# Redesigning a minibinder against Butyrivibrio YukD

The target was YukD, a protein of the WXG100 secretion system (Wss) from Butyrivibrio: MILVDLQVVSLDRHYQFSLDESKTVFELITEIKDILCQKEQCEMMGDDDDLMLCSVSQNRILEKGKTLSQQGVRSAERLLLF

The starting design was a 63-residue minibinder: MKYKFYTKIKGNRLKIKRKIEDEDGEEEEEVLLEIDIDDESSSSSETGKLIRRLLRQFIEEKQ

Computed backbone of the complex, before any changes:
């Protein structure tokens, strides 16, 4: 588990998440979406393939088929979901 | 009230919209962000500039 600051563009908010760095980015996007929708009482519609998880420090969109660990994401990182 | 958020990437454009449906079933729609990857002026905020840069890089890698 790593602790990250997640900026969610559609909600215009920052969240602190504890993420399992051994899960693929695809799995994490699904979990984040579910948690945020419950927390904010909203729905995120559209195709999950259009949501992108990015590392701000690495300045890149993370590959969905790889884990955070495989992509060098560490605790205290700033992530962006758009 | 319940918000529905839509993210759509089509060609070189990203659009994020918010729809709100009240208790009577009436919907209002607001475009929160619209970025044209080829137009630097389409992104005036620091977040928008970051997103435009990330998307441009991502799309170029796929071409």
């Amino acid at each position: 588990m790593i602790l990250v600051d997640l900026q969610v563009v559609s909600l215009d908010r920052h969240y602190q998440f504890s993420l399992d760095e051994s899960k693929t980015v695809f799995e994490l996007i699904t979990e984040i979406k579910d948690i945020l929708c419950q927390k904010e009482q909203c729905e995120m519609m559209g195709d999950d393939d259009d949501l992108m998880l990015c590392s701000v420090s690495q300045n890149r969109i993370l590959e969905k088929g790889k884990t955070l660990s495989q992509q060098g994401v560490r605790s205290a990182e700033r992530l962006l979901l758009f | 009230m319940k918000y529905k958020f839509y993210t759509k990437i089509k060609g070189n454009r990203l659009k994020i919209k918010r729809k709100i449906e009240d208790e009577d079933g009436e919907e209002e729609e607001e475009v929160l962000l619209e970025i044209d990857i080829d137009d630097e002026s389409s992104s005036s905020s620091e977040t928008g500039k970051l997103i435009r840069r990330l998307l441009r890089q991502f799309i170029e890698e796929k071409q």

The binder's first strand paired with the target's E43–M45 loop, while its helix lay against target strand residues including M52, C54, N59–I61, L80 and F82. Both strand and helix reached the target's V9–L11 patch.

All structures and outcomes here were computed from predicted interfaces, not measured. Each mutant was compared with the template, meaning the best design up to that point. Replacements always refer to binder residues.

## 1. K2M/K4L/I51W

K2 formed a salt bridge with target E43, K4 touched target E43 and M45, and I51 rested on target V9 and F82. The mutant was far inferior by the score. No reliable binding pose emerged, so lost charge and tryptophan crowding were only possible explanations.

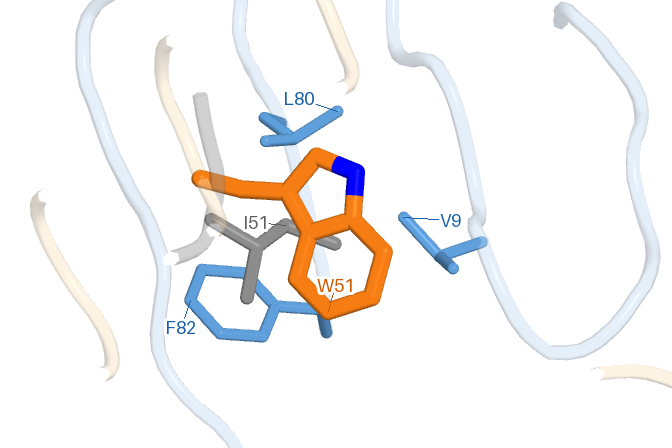
I51W near target V9, L80 and F82, with the old side chain gray, the new one orange and target residues blue. Each close-up shows one of several predicted models, with close polar atoms joined by dashes; some don't hold up in repeat predictions, and the text doesn't count them.

## 2. Y3T

Y3 made a backbone hydrogen bond with target E43. By the model, this mutant was more likely to bind, and it became the template. T3 kept the bond and added contact with target C42, while T7 reached target L51, although K2 lost its salt bridge. Threonine's preference for strands may have helped the pairing.

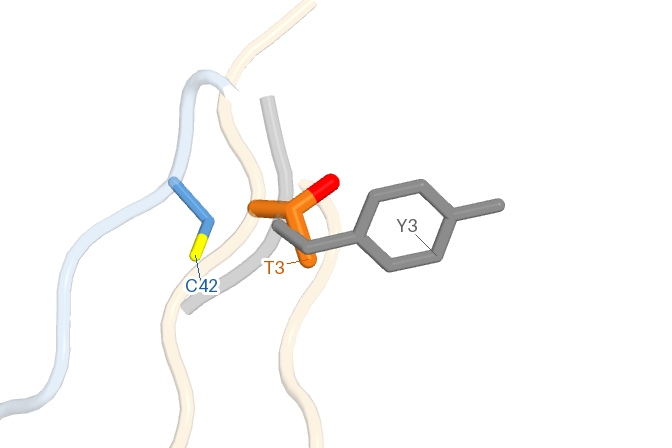
Y3T beside target C42.

## 3. Y6F

Y6 lay against target M45. The score was essentially unchanged, and the template stayed. F6 made the same contact, suggesting that the hydroxyl contributed little.

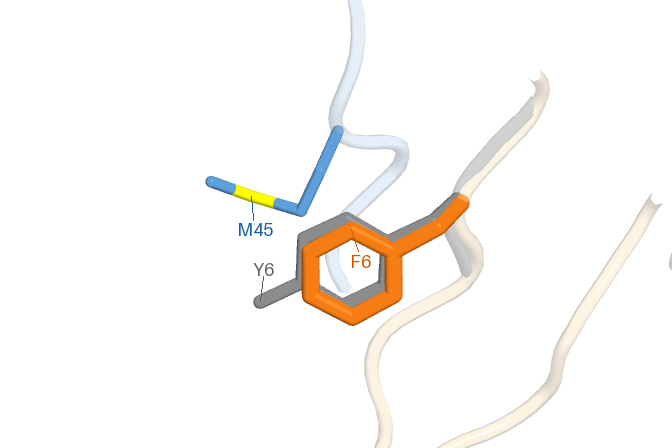
Y6F beside target M45.

## 4. K4E/L32M/L54Y

K4 touched target E43 and M45, L32 grazed target S10, and L54 sat among target C54 and N59–I61. The combination was inferior by the score. Y54 reached target L80 and F82, but L50 lost its contact with that L80. M32 changed little. E4 put a negative charge near target E43, making repulsion a plausible cause.

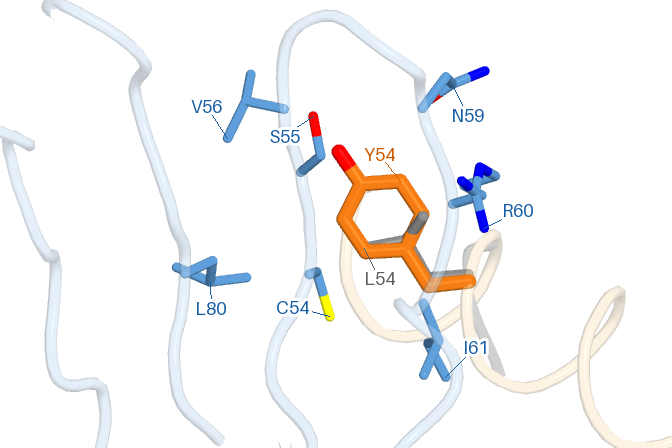
L54Y among target C54, S55, V56, N59, R60, I61 and L80.

## 5. F5Y

F5 nestled against target S10, L11 and C42, with backbone bonds to target E43 and M45. The model rated this mutant about as likely to bind, so the template stayed. Y5 preserved every contact, apparently finding room for its hydroxyl.

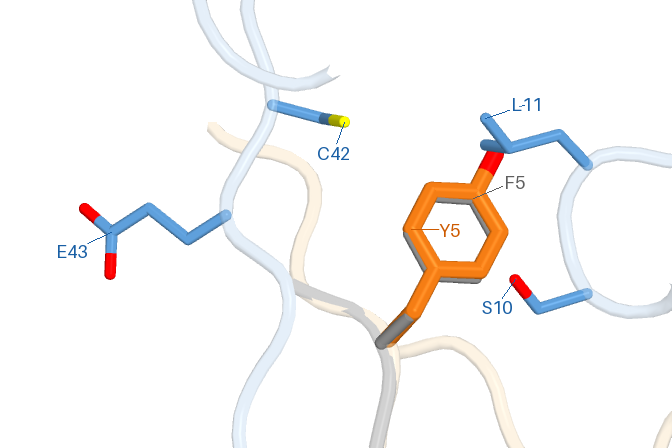
F5Y with target S10, L11, C42 and E43.

## 6. F5R/Y6L/R53A

F5 and Y6 held the first strand against the target loop, while R53 brushed target N59. Binding became less likely, by the model. R5 shifted toward target M44, L51 and F82, losing the strand's bonds to target E43 and M45. L6 and A53 made no lasting contact, and K8 lost a salt bridge with target D50. Disrupted strand pairing probably mattered.

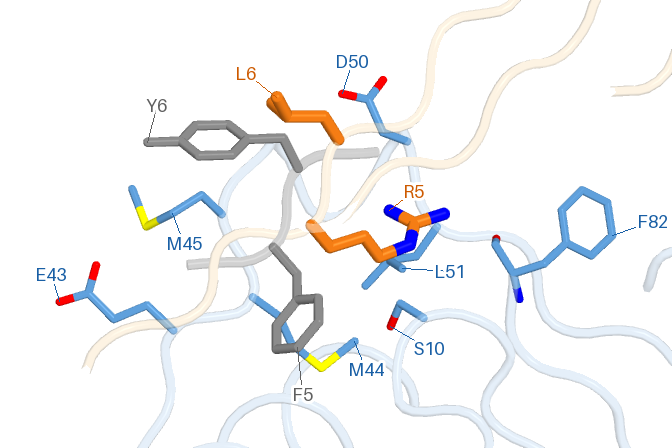
F5R and Y6L with target S10, E43–M45, D50, L51 and F82.

## 7. F5Y/K19I/F58W

F5 occupied the target's S10/L11/C42 patch, K19 had no stable target contact, and F58 covered target M52 and I61. Superior by the score, this mutant became the template. Each position kept its contact pattern, and Y6 gained target G46. Since F5Y alone had been neutral, the larger W58 ring on a hydrophobic surface was a plausible contributor, though K19I could not be excluded.

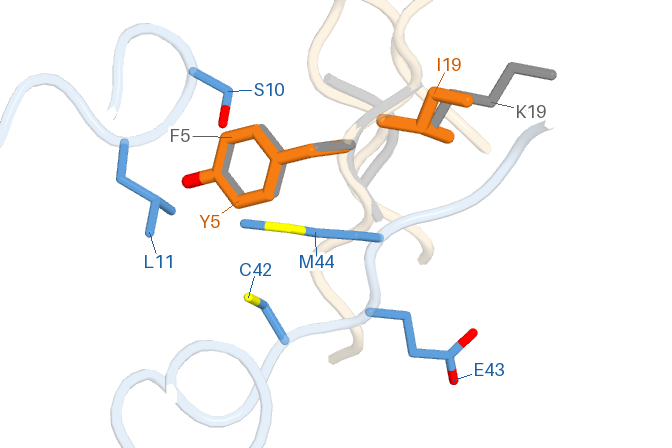
F5Y and K19I, with target S10, L11 and C42–M44.

## 8. L14Q/L54F

L14 touched target F82, and L54 touched target C54 and N59–I61. The model made this pair far less likely to bind. F54 extended to target L80 and F82, while L50 and L32 lost contacts. Q14 still met target F82, but a polar amide probably suited that ring poorly. The two effects could not be separated.

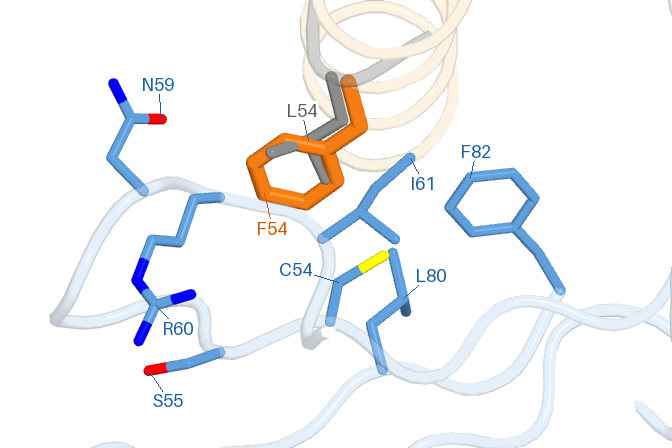
L54F among target C54, S55, N59–I61, L80 and F82.

## 9. K4F

K4 lay across target E43 and M45. This single replacement was inferior by the score. F4 touched both residues too, so the likely cost was losing a positive charge beside the glutamate.

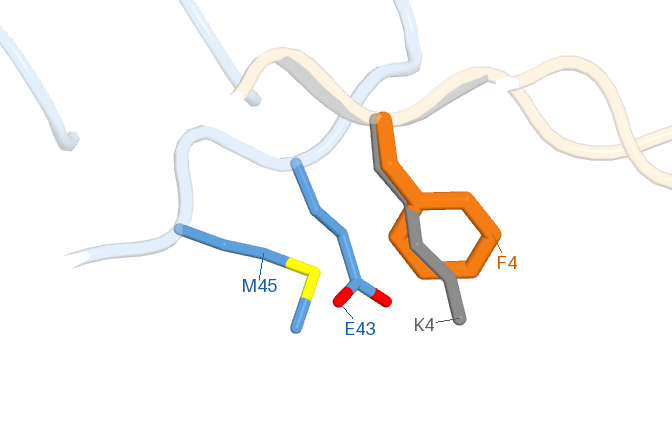
K4F beside target E43 and M45.

## 10. K4F/K17T/D24E

Of these positions, only K4 had steady target contacts, with E43 and M45. The mutant was less likely to bind, by the model. F4 retained those neighbors, and T17 and E24 gained none, so K4F alone could have accounted for the result.

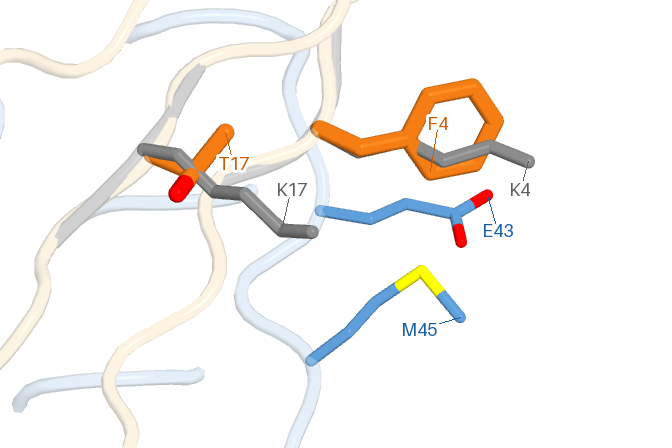
K4F and K17T, with target E43 and M45.

## 11. Y6L/I9V/Q57V

Y6 covered target M45 and G46, I9 touched target D50 and M52, and Q57 hydrogen-bonded to the backbone of target N59. The score ranked this mutant as inferior. L6 kept only target M45, both valines barely reached the target, and K8 lost its salt bridge. Despite a new contact from T47 to target V9, the smaller side chains seemed to loosen the interface.

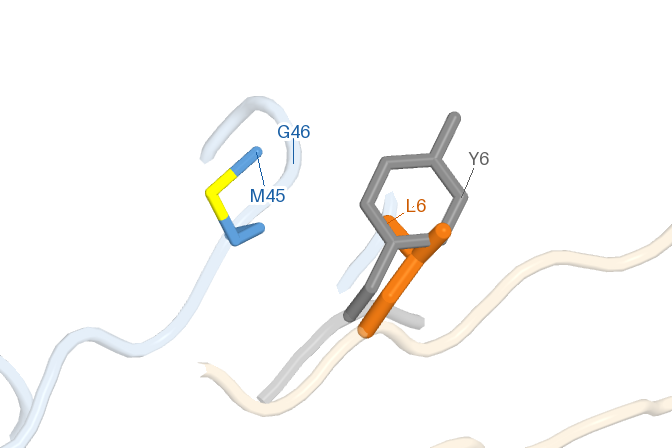
Y6L beside target M45 and G46.

## 12. Y6F/L55M/W58K

Y6 touched target M45 and G46, L55 touched target F82, and W58 spanned target M52 and I61. By the model, the mutant was less likely to bind. F6 and M55 kept their partners, but K58 lost target M52. Putting a charged chain on this hydrophobic patch was the likeliest problem.

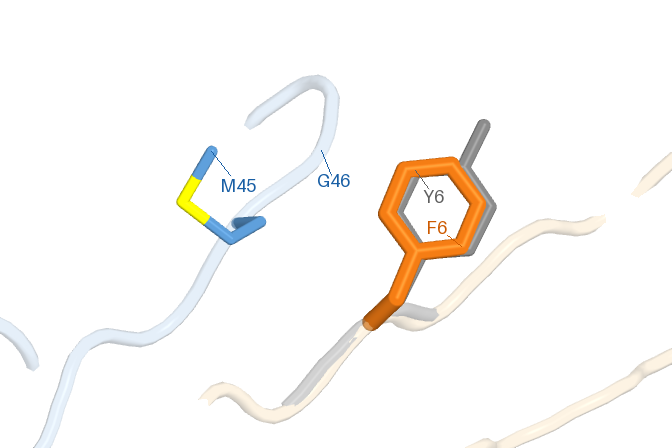
Y6F beside target M45 and G46.

## 13. Y5F/L54W

Y5 sat against target S10, L11 and C42, and L54 against target C54 and N59–I61. The result was superior by the score and became the template. F5 kept the same contacts. W54 added target V56 and L80 and hydrogen-bonded to target N59, including its backbone, as Q57 lost its own bond there. I51 replaced L50 against target L80.

Because the position 5 exchange had been neutral earlier, W54 probably drove the gain. Its indole combined a broad surface with a hydrogen bond to N59 that neither Y54 nor F54 had made.

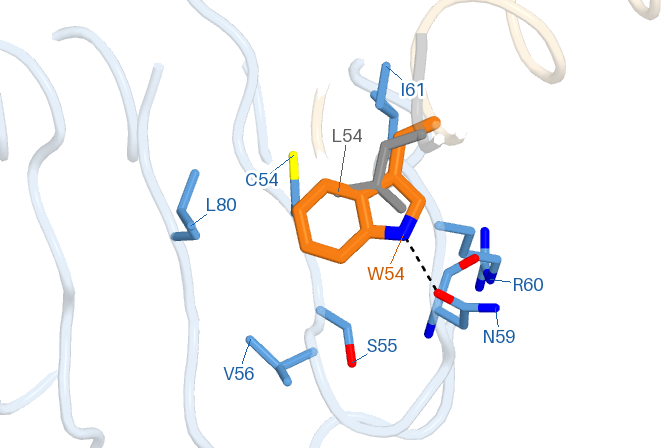
L54W among target C54, S55, V56, N59–I61 and L80.

## 14. T3D/F5I/I16V

T3 touched target C42, F5 touched target S10, L11 and C42, and I16 touched target S10. This mutant was far inferior by the score. The backbone bonds survived and V16 kept its contact, but D3 lost target C42, and I5 traded its patch for target M44. Strand pairing seemed insufficient without side-chain packing, and aspartate near target E43 may also have hurt.

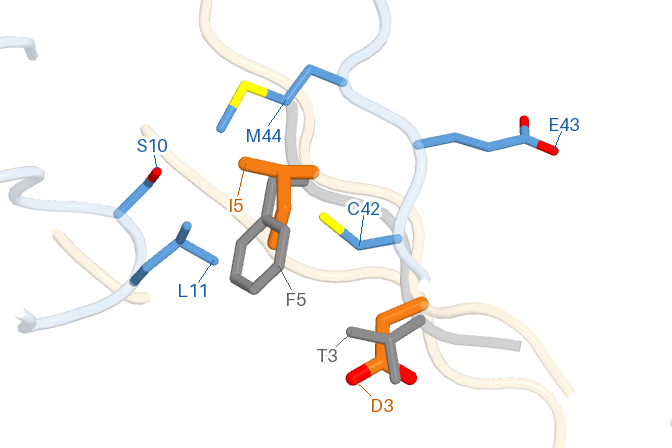
F5I and T3D with target S10, L11 and C42–M44.

## 15. K4F/W54L

K4 touched target E43 and M45, while W54 filled the site around target N59. Binding was far less likely, by the model. F4 kept its neighbors, but L54 lost target V56, L80 and the hydrogen bonds. The drop exceeded that from K4F alone on the previous template, supporting a role for the tryptophan.

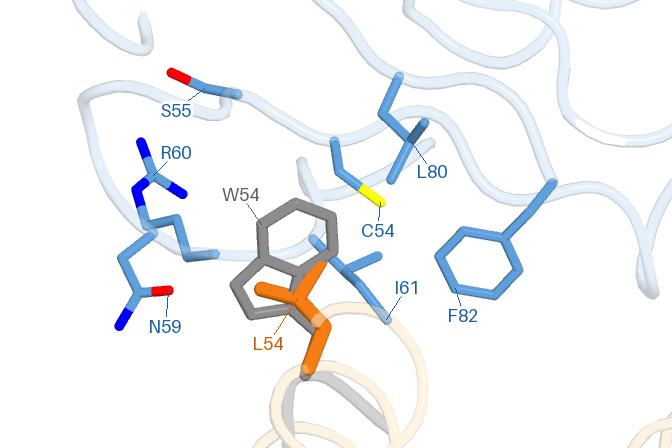
W54L among target C54, S55, N59–I61, L80 and F82.

## 16. K4F/F5Y/T7N

K4 and F5 lay along the target's C42–M45 stretch, and T7 touched target L51. By the score, the mutant was far inferior. All three kept their partners, so contacts did not explain the size of the drop. Asparagine's weaker strand preference may have added to the cost of K4F.

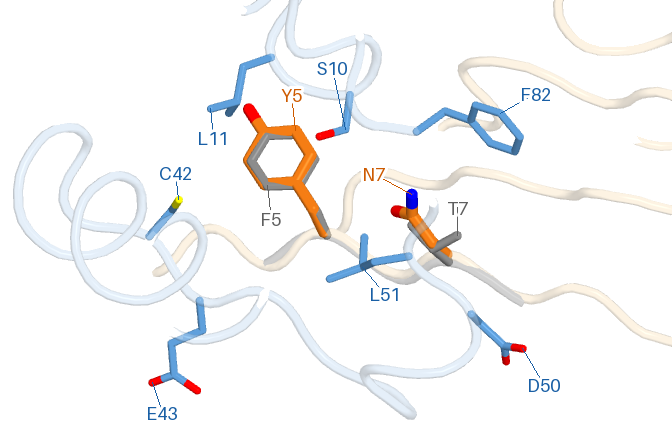
F5Y and T7N with target S10, L11, C42, E43, D50, L51 and F82.

## 17. K4Y/Y6G/L50S

K4 touched target E43 and M45, Y6 covered target M45 and G46, and L50 grazed target N59. The model judged this mutant far less likely to bind. Y4 kept its contacts without the charge, G6 hardly reached the target, and S50 had no lasting contact. T3, T7 and I9 also lost partners, suggesting that flexible glycine unsettled the strand.

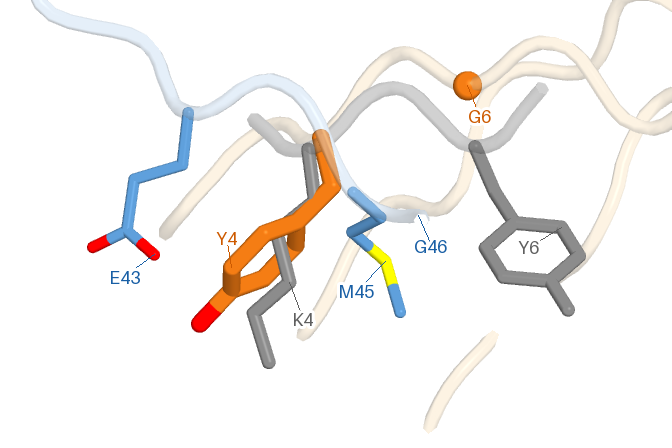
K4Y and Y6G with target E43, M45 and G46.

## What the target favored

The best design was mutant 13, carrying Y3T/K19I/L54W/F58W relative to the start: MKTKFYTKIKGNRLKIKRIIEDEDGEEEEEVLLEIDIDDESSSSSETGKLIRRWLRQWIEEKQ

It was far superior to the start by the score, with a confidently predicted interface.

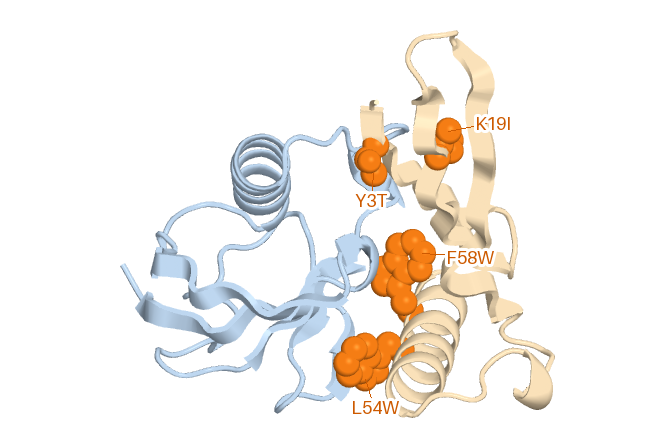
The final complex, with the target pale blue, the binder pale orange and side chains that differ from the start as orange spheres.

The predictions favored a first strand paired with the backbone of target E43 and M45. Along it, they preferred threonine at 3 beside target C42, lysine at 4 near target E43, and phenylalanine or tyrosine at 5 and 6. The best design also kept T7 against target L51, and K8 and I9 against target D50.

On the helix, they favored tryptophan at 54 for packing and hydrogen bonding around target N59, and probably tryptophan at 58 over target M52 and I61. Aliphatic L14, I51 and L55 covered target F82.

The clearest thing to avoid was phenylalanine in place of K4. Combined replacements also argued against acids near target E43, nonaromatic residues at 5 or 6, and polar side chains at 14 or 58.